# Reshaping a nanobody's interface with an antitoxin

The target is an antitoxin, or possibly one domain of it: MKKIKGIEINPKIMFGKPVIAGTRIPVYLILDLLADGITRKEIIQDYYPSLTEEDVNAALKYGAKVIQNEEIKFVEKPEKSRIASL

The starting nanobody, numbered sequentially along its chain, is: QVQLVESGGGSVQAGGSLRLSCAASGSTSKIIISGWFRQAPGKEREGVAALFRKPGPAYYANSVKGRFTVSLDNAKNTVYLQMNSLKPEDTALYYCAADGSARQASSGLDEFSYWGQGTQVTVSA

The two are predicted to dock like this:
């Protein structure tokens, strides 16, 4: 059984989204900040001071693990109603 | 030191829309997350939507996804909940909540530090 240390999934916290354990901070939010060029130190100093470097690393490892075990389906056409232009 | 005041509740027929407002005053610059909760008679309070203020992604309960939208007007320190395609099961007392901390409460439940007094939403069939 594989465990992702430092990550919590609780249906009563942030709608069951993966969060940093002990916080309400979704893993996706951290990954998005990093992808936008925000550094680990900035995340901790300027955004969420309750986080540690280990927490930011845990978010990255969680993302990597999910991708490692994910099956990605490539769809030829999205099935959806399309008449939504403004 | 944060005060939250909800408004915009009322009665509407199924399929209708309402927009709730949550005006914040006091030490509002310290708010990291805002949320909407609701409680129907005889039921436990449940989360409806949440919004991180910096940056501002929004999260929704599955029962309202696609129908409800949470947003923030920074100039007015006001968080909104736009409720479309309302159903009778959306009938509840709606609470605005906010917190200056991203840490979970020691109880392990989704407890916020600041709460409004609630605004009633009633959806008739």
């Amino acid at each position: 059984m594989k465990k992702i240390k430092g990550i919590e999934i609780n249906p009563k916290i942030m709608f069951g989204k993966p969060v940093i354990a002990g916080t309400r901070i979704p893993v996706y939010l951290i990954l998005d900040l990093l992808a936008d060029g925000i550094t680990r130190k900035e995340i901790i100093q300027d955004y969420y001071p309750s986080l540690t470097e280990e927490d930011v690393n845990a978010a990255l490892k969680y993302g990597a693990k999910v991708i490692q075990n994910e099956e990605i389906k490539f769809v030829e056409k999205p099935e959806k109603s399309r008449i939504a232009s403004l | 030191q944060v005060q939250l005041v909800e408004s915009g509740g009322g009665s509407v027929q199924a399929g209708g829309s309402l927009r709730l407002s949550c005006a914040a005053s006091g030490s509002t610059s310290k708010i990291i997350i805002s949320g909407w909760f609701r409680q129907a008679p005889g039921k436990e309070r449940e989360g409806v939507a949440a919004l991180f203020r910096k940056p501002g992604p929004a999260y929704y309960a599955n029962s309202v996804k696609g129908r409800f939208t949470v947003s923030l007007d920074n100039a007015k320190n006001t968080v909104y909940l736009q409720m479309n395609s309302l159903k009778p099961e959306d009938t509840a007392l709606y609470y605005c909540a906010a917190d200056g901390s991203a840490r979970q409460a020691s109880s392990g439940l989704d407890e916020f530090s600041y709460w409004g007094q609630g605004t009633q939403v009633t959806v008739s069939a």

The binder's CDR2 lies on a mostly hydrophobic target surface that includes M14, F15, P26, L29, Y47 and Y48. Its CDR3 runs along target G22 to I25 and surrounds R24. Every structure and binding outcome here is computed, with nothing measured. Each variant is built on the best design so far, the incumbent, and compared with it.

## CDR2 and the CDR3 stretch along target R24

F52→Y leaves computed binding about the same. The tyrosine trades the phenylalanine's contact with target M14 for I25 and hydrogen-bonds to the target's R24 backbone, while binder Y59 loses target K17. These changes may cancel out, and F52 stays.

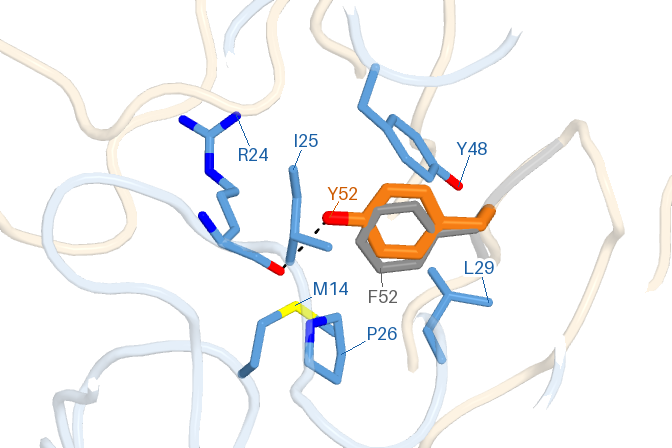
F52→Y near target M14, R24, P26 and Y48, with the old side chain gray, the new one orange and target residues blue. These views use one predicted model apiece and draw its polar contacts as dashes; the text follows the consensus of the predictions, so the two can differ.

Q104→Y/G108→T also makes no real predicted difference. The tyrosine keeps the hydrogen bond to target E8 and adds packing on R24, but gives up those to the G22 and T23 backbone. Binder G108 only grazes the target, and threonine finds no lasting contact. Neither substitution is kept.

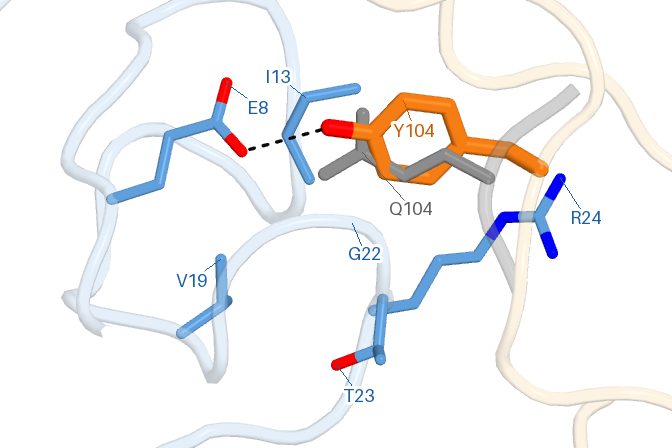
Q104→Y beside target E8, I13, G22, T23 and R24.

With A102→V in CDR3, computed binding goes up. Valine preserves the alanine's backbone hydrogen bond with target R24 and its packing on I25, and also reaches Y48. Its added methyl groups probably fill space between those two hydrophobic side chains. This variant becomes the incumbent.

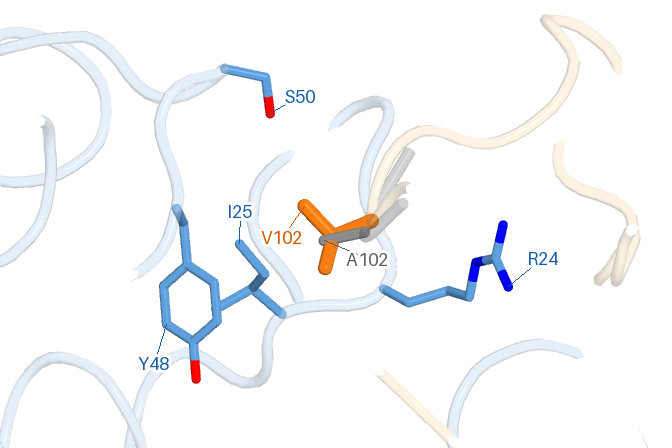
A102→V among target R24, I25, Y48 and S50.

F52→M/S107→L brings a predicted loss and is discarded. Binder F52 packs on target M14, P26, L29 and Y48, whereas S107 has no stable contact. The variant cannot be placed reliably on the target, so there are no new contacts to show which substitution is responsible.

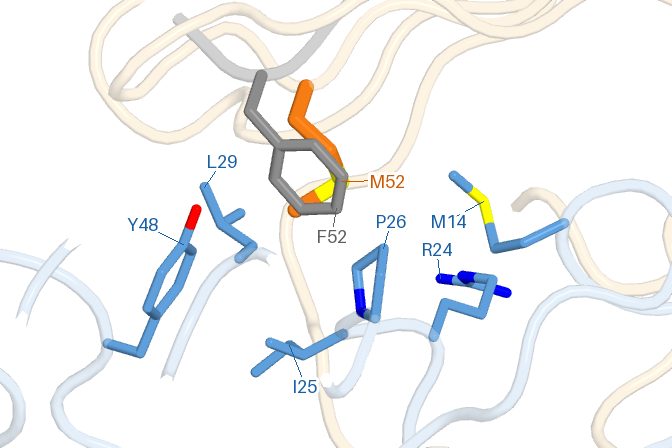
F52→M with target M14, I25, P26, L29 and Y48.

Computed binding holds level with S101→N. Both residues hydrogen-bond to target R24 through their own backbone, which may explain the tolerance. Binder V102 loses target Y48, and binder R103 its backbone bond to R24, without evident cost. Serine stays.

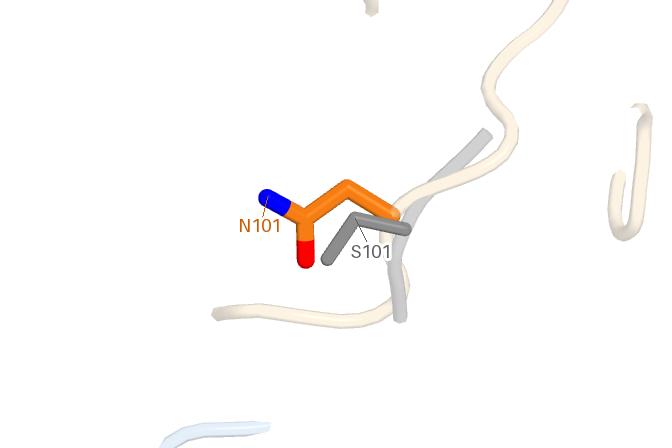
S101→N, with no target residue close enough to be drawn.

Q104→H is likewise neutral in the prediction and is not adopted. Histidine can donate a hydrogen bond much as glutamine does, and it retains the bonds to target E8 and G22 and the packing on I13. Only the bond to the T23 backbone disappears.

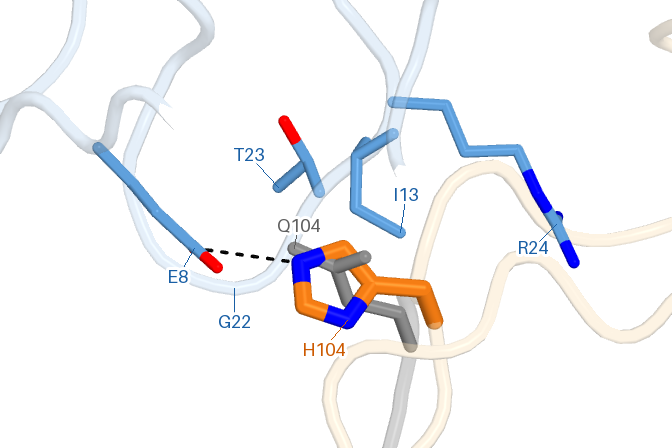
Q104→H near target E8, I13, G22 and T23.

## The hydrophobic surface from target M14 to Y48

I32→E/F52→L produces a large predicted gain. In CDR1, the isoleucine packs on target Y48, while the glutamate only brushes P49. The leucine exchanges the phenylalanine's broad packing for contact with target I25. Elsewhere, binder I33 reaches target R24 and binder Y59 hydrogen-bonds to target Y28, while binder A50 loses target F15 and binder D110 stops packing on R24.

The nanobody may be settling differently, but these contacts do not readily explain so large a change, and neither substitution can be credited alone. Both pass into the new incumbent.

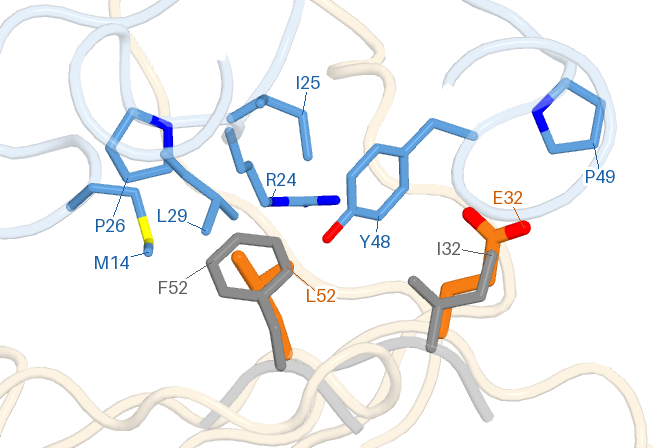
I32→E/F52→L with target M14, I25, P26, L29, Y48 and P49.

A50→L/P57→S raises computed binding again. Where alanine now touches only target M14, leucine covers both M14 and F15, a natural match of nonpolar surfaces. Serine keeps little of the proline's contact with target L29. Binder D110 resumes packing on target R24, and binder Q104 lets go of target T23. The leucine is a plausible contributor, though it is not tested alone, and the pair is carried forward.

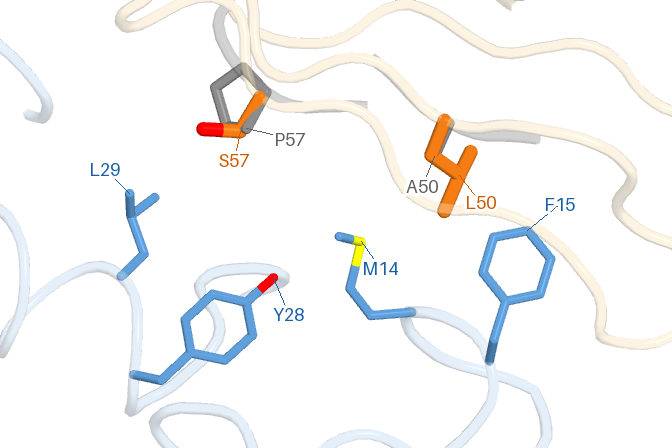
A50→L/P57→S beside target M14, F15, Y28 and L29.

## Polar contacts around target R24, D46 and E8

Computed binding goes down with E32→V/E111→S, and the incumbent stands. Valine loses the glutamate's faint contacts with target Y47 to P49. Serine still hydrogen-bonds to target R24, as the backbone of binder E111 does, but a negative charge near that arginine is gone. Binder D99 also stops packing on R24, and binder Q104 loses its bond to target E8. A disturbed polar network could account for the result.

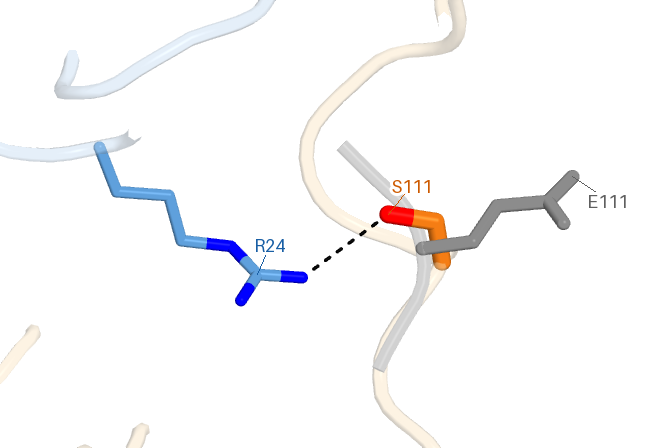
E111→S next to target R24.

K54→R/D110→P is a predicted loss and is set aside. Arginine keeps the lysine's contacts with target D46 to Y48 and adds a hydrogen bond to the Y47 backbone. Proline, however, abandons the aspartate's salt bridge with target R24 and its packing on I13. That seems the likelier cost, although other contacts also shift.

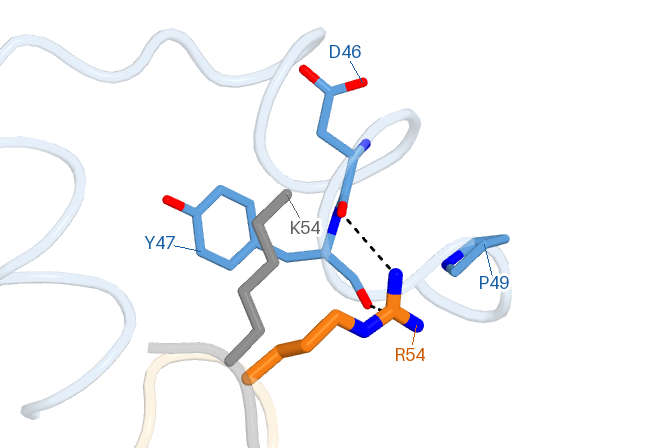
K54→R near target D46, Y47 and P49.

For D99→E/R103→T, computed binding falls. The longer glutamate keeps its charge but loses the aspartate's salt bridge and scarcely meets target R24. Threonine retains the backbone bond to R24 but gives up the arginine's contacts with target T23 and S50 and its salt bridge with D55. Either missing charge pair could matter, and both original residues stay.

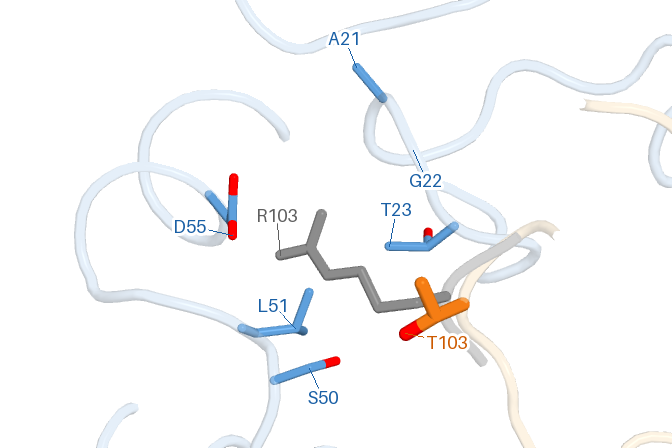
R103→T with target G22, T23, S50 and D55.

Q104→H, tried on the present incumbent, leaves predicted binding essentially unchanged. Histidine keeps the bond to target E8 and adds contacts with T23 and R24, while binder D110 loses its packing on R24. Extra contacts need not mean a better design, and glutamine remains.

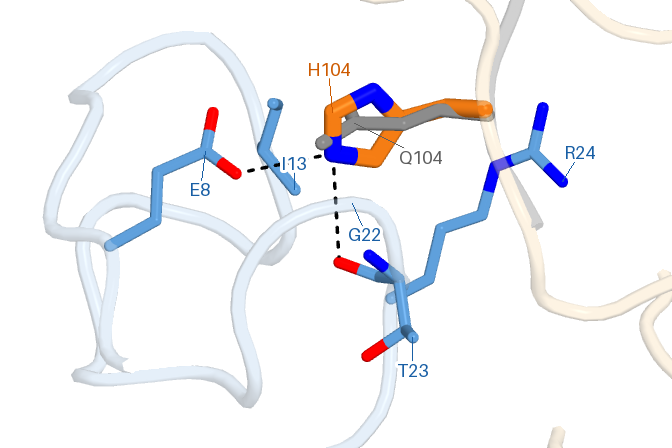
Q104→H among target E8, I13, G22, T23 and R24.

## Side chains facing target F15, I25 and S50

L50→R/S101→R lowers computed binding and is dropped. The listed partners do not change: binder position 50 still packs on target M14 and F15, and the backbone of 101 still bonds to target R24. Contacts alone therefore give no explanation. Charge might, since one arginine lies against a nonpolar patch and the other near the positive R24.

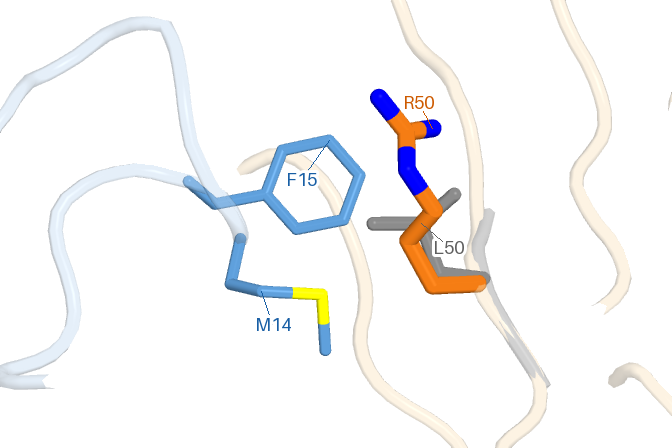
L50→R against target M14 and F15.

V102→I gives a predicted loss, so valine is retained. Isoleucine keeps the valine's contacts and adds target T23, but binder R103 loses its salt bridge with target D55, binder L52 leaves target I25, and binder D110 leaves target I13. The site seems to fit valine better than either alanine or isoleucine, whose extra carbon may displace its neighbors.

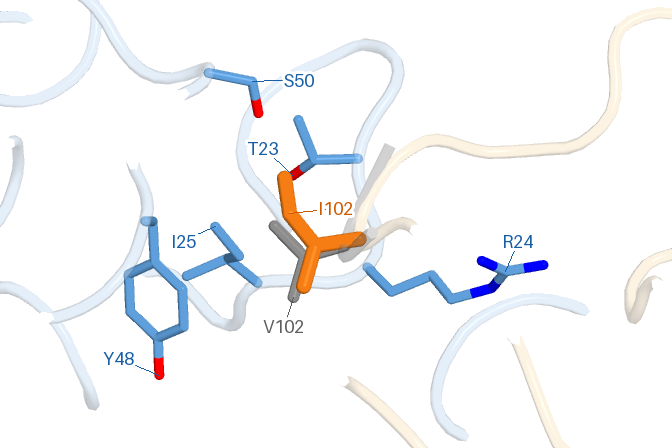
V102→I among target T23, R24, I25, Y48 and S50.

With Y59→K/V102→Q, computed binding drops sharply, and the variant is rejected. No trustworthy bound arrangement emerges. In the incumbent, binder Y59 spans target M14, F15, K17, P26 and Y28, and binder V102 rests on target I25 and Y48. Putting charged or polar groups in both places plausibly spoils that packing, but their effects cannot be separated.

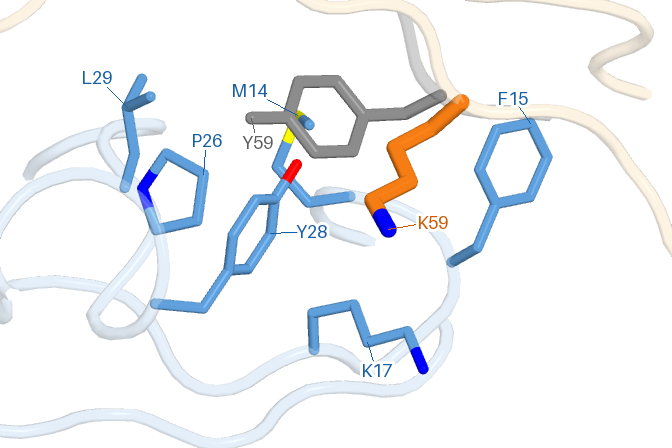
Y59→K with target M14, F15, K17, P26 and Y28.

R103→W is a predicted loss and is not kept. Tryptophan packs on target G22, T23 and S50 and hydrogen-bonds to S50, but it cannot replace the arginine's salt bridge with D55. Binder L52, D99 and D110 also lose packing. As with the threonine variant, the result suggests that a positive charge reaching target D55 is useful.

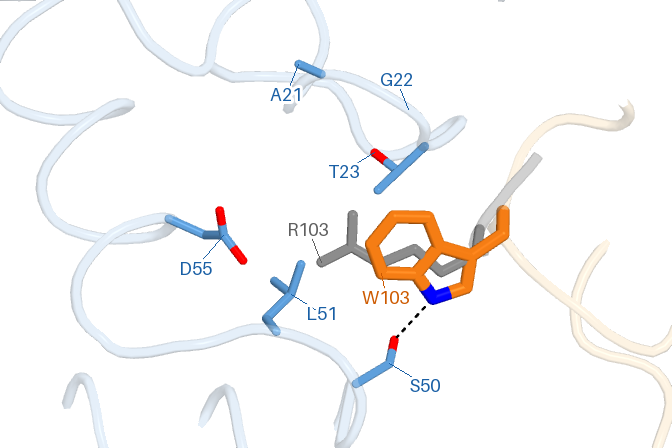
R103→W near target G22, T23, S50 and D55.

## The interface as a whole

The best design carries I32→E/A50→L/F52→L/P57→S/A102→V: QVQLVESGGGSVQAGGSLRLSCAASGSTSKIEISGWFRQAPGKEREGVALLLRKPGSAYYANSVKGRFTVSLDNAKNTVYLQMNSLKPEDTALYYCAADGSVRQASSGLDEFSYWGQGTQVTVSA

Its computed binding is far above that of the starting nanobody, and its interface is predicted with moderate confidence.

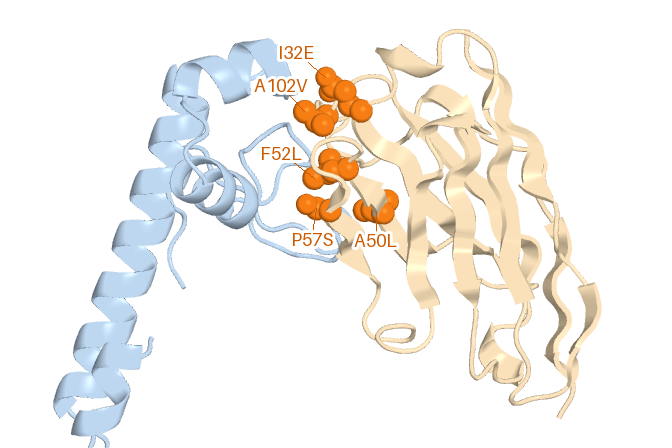
The final complex, with the target pale blue, the binder pale orange and side chains that differ from the start as orange spheres.

The predictions favor well-fitted nonpolar packing: binder L50 and Y59 over target M14 and F15, binder L52 on target I25, and binder V102 between target I25 and Y48. The support for valine comes from single substitutions. L50 and L52 arrive with S57 and E32, respectively, and are best kept with those partners.

They also favor short acidic side chains at binder 99 and 110 to pair with target R24, along with CDR3 backbone hydrogen bonds to that residue, and arginine at binder 103 to reach target D55. Binder K54 holds the target's D46 to Y48 segment. Binder 104 is more permissive, accepting glutamine, histidine or tyrosine, each able to hydrogen-bond to target E8.

The changes to avoid, on these predictions, are going larger than valine at binder 102, breaking the salt bridges, and adding positive charge over the target's M14 and F15 patch or beside its R24, though the evidence on added charge comes only from paired substitutions.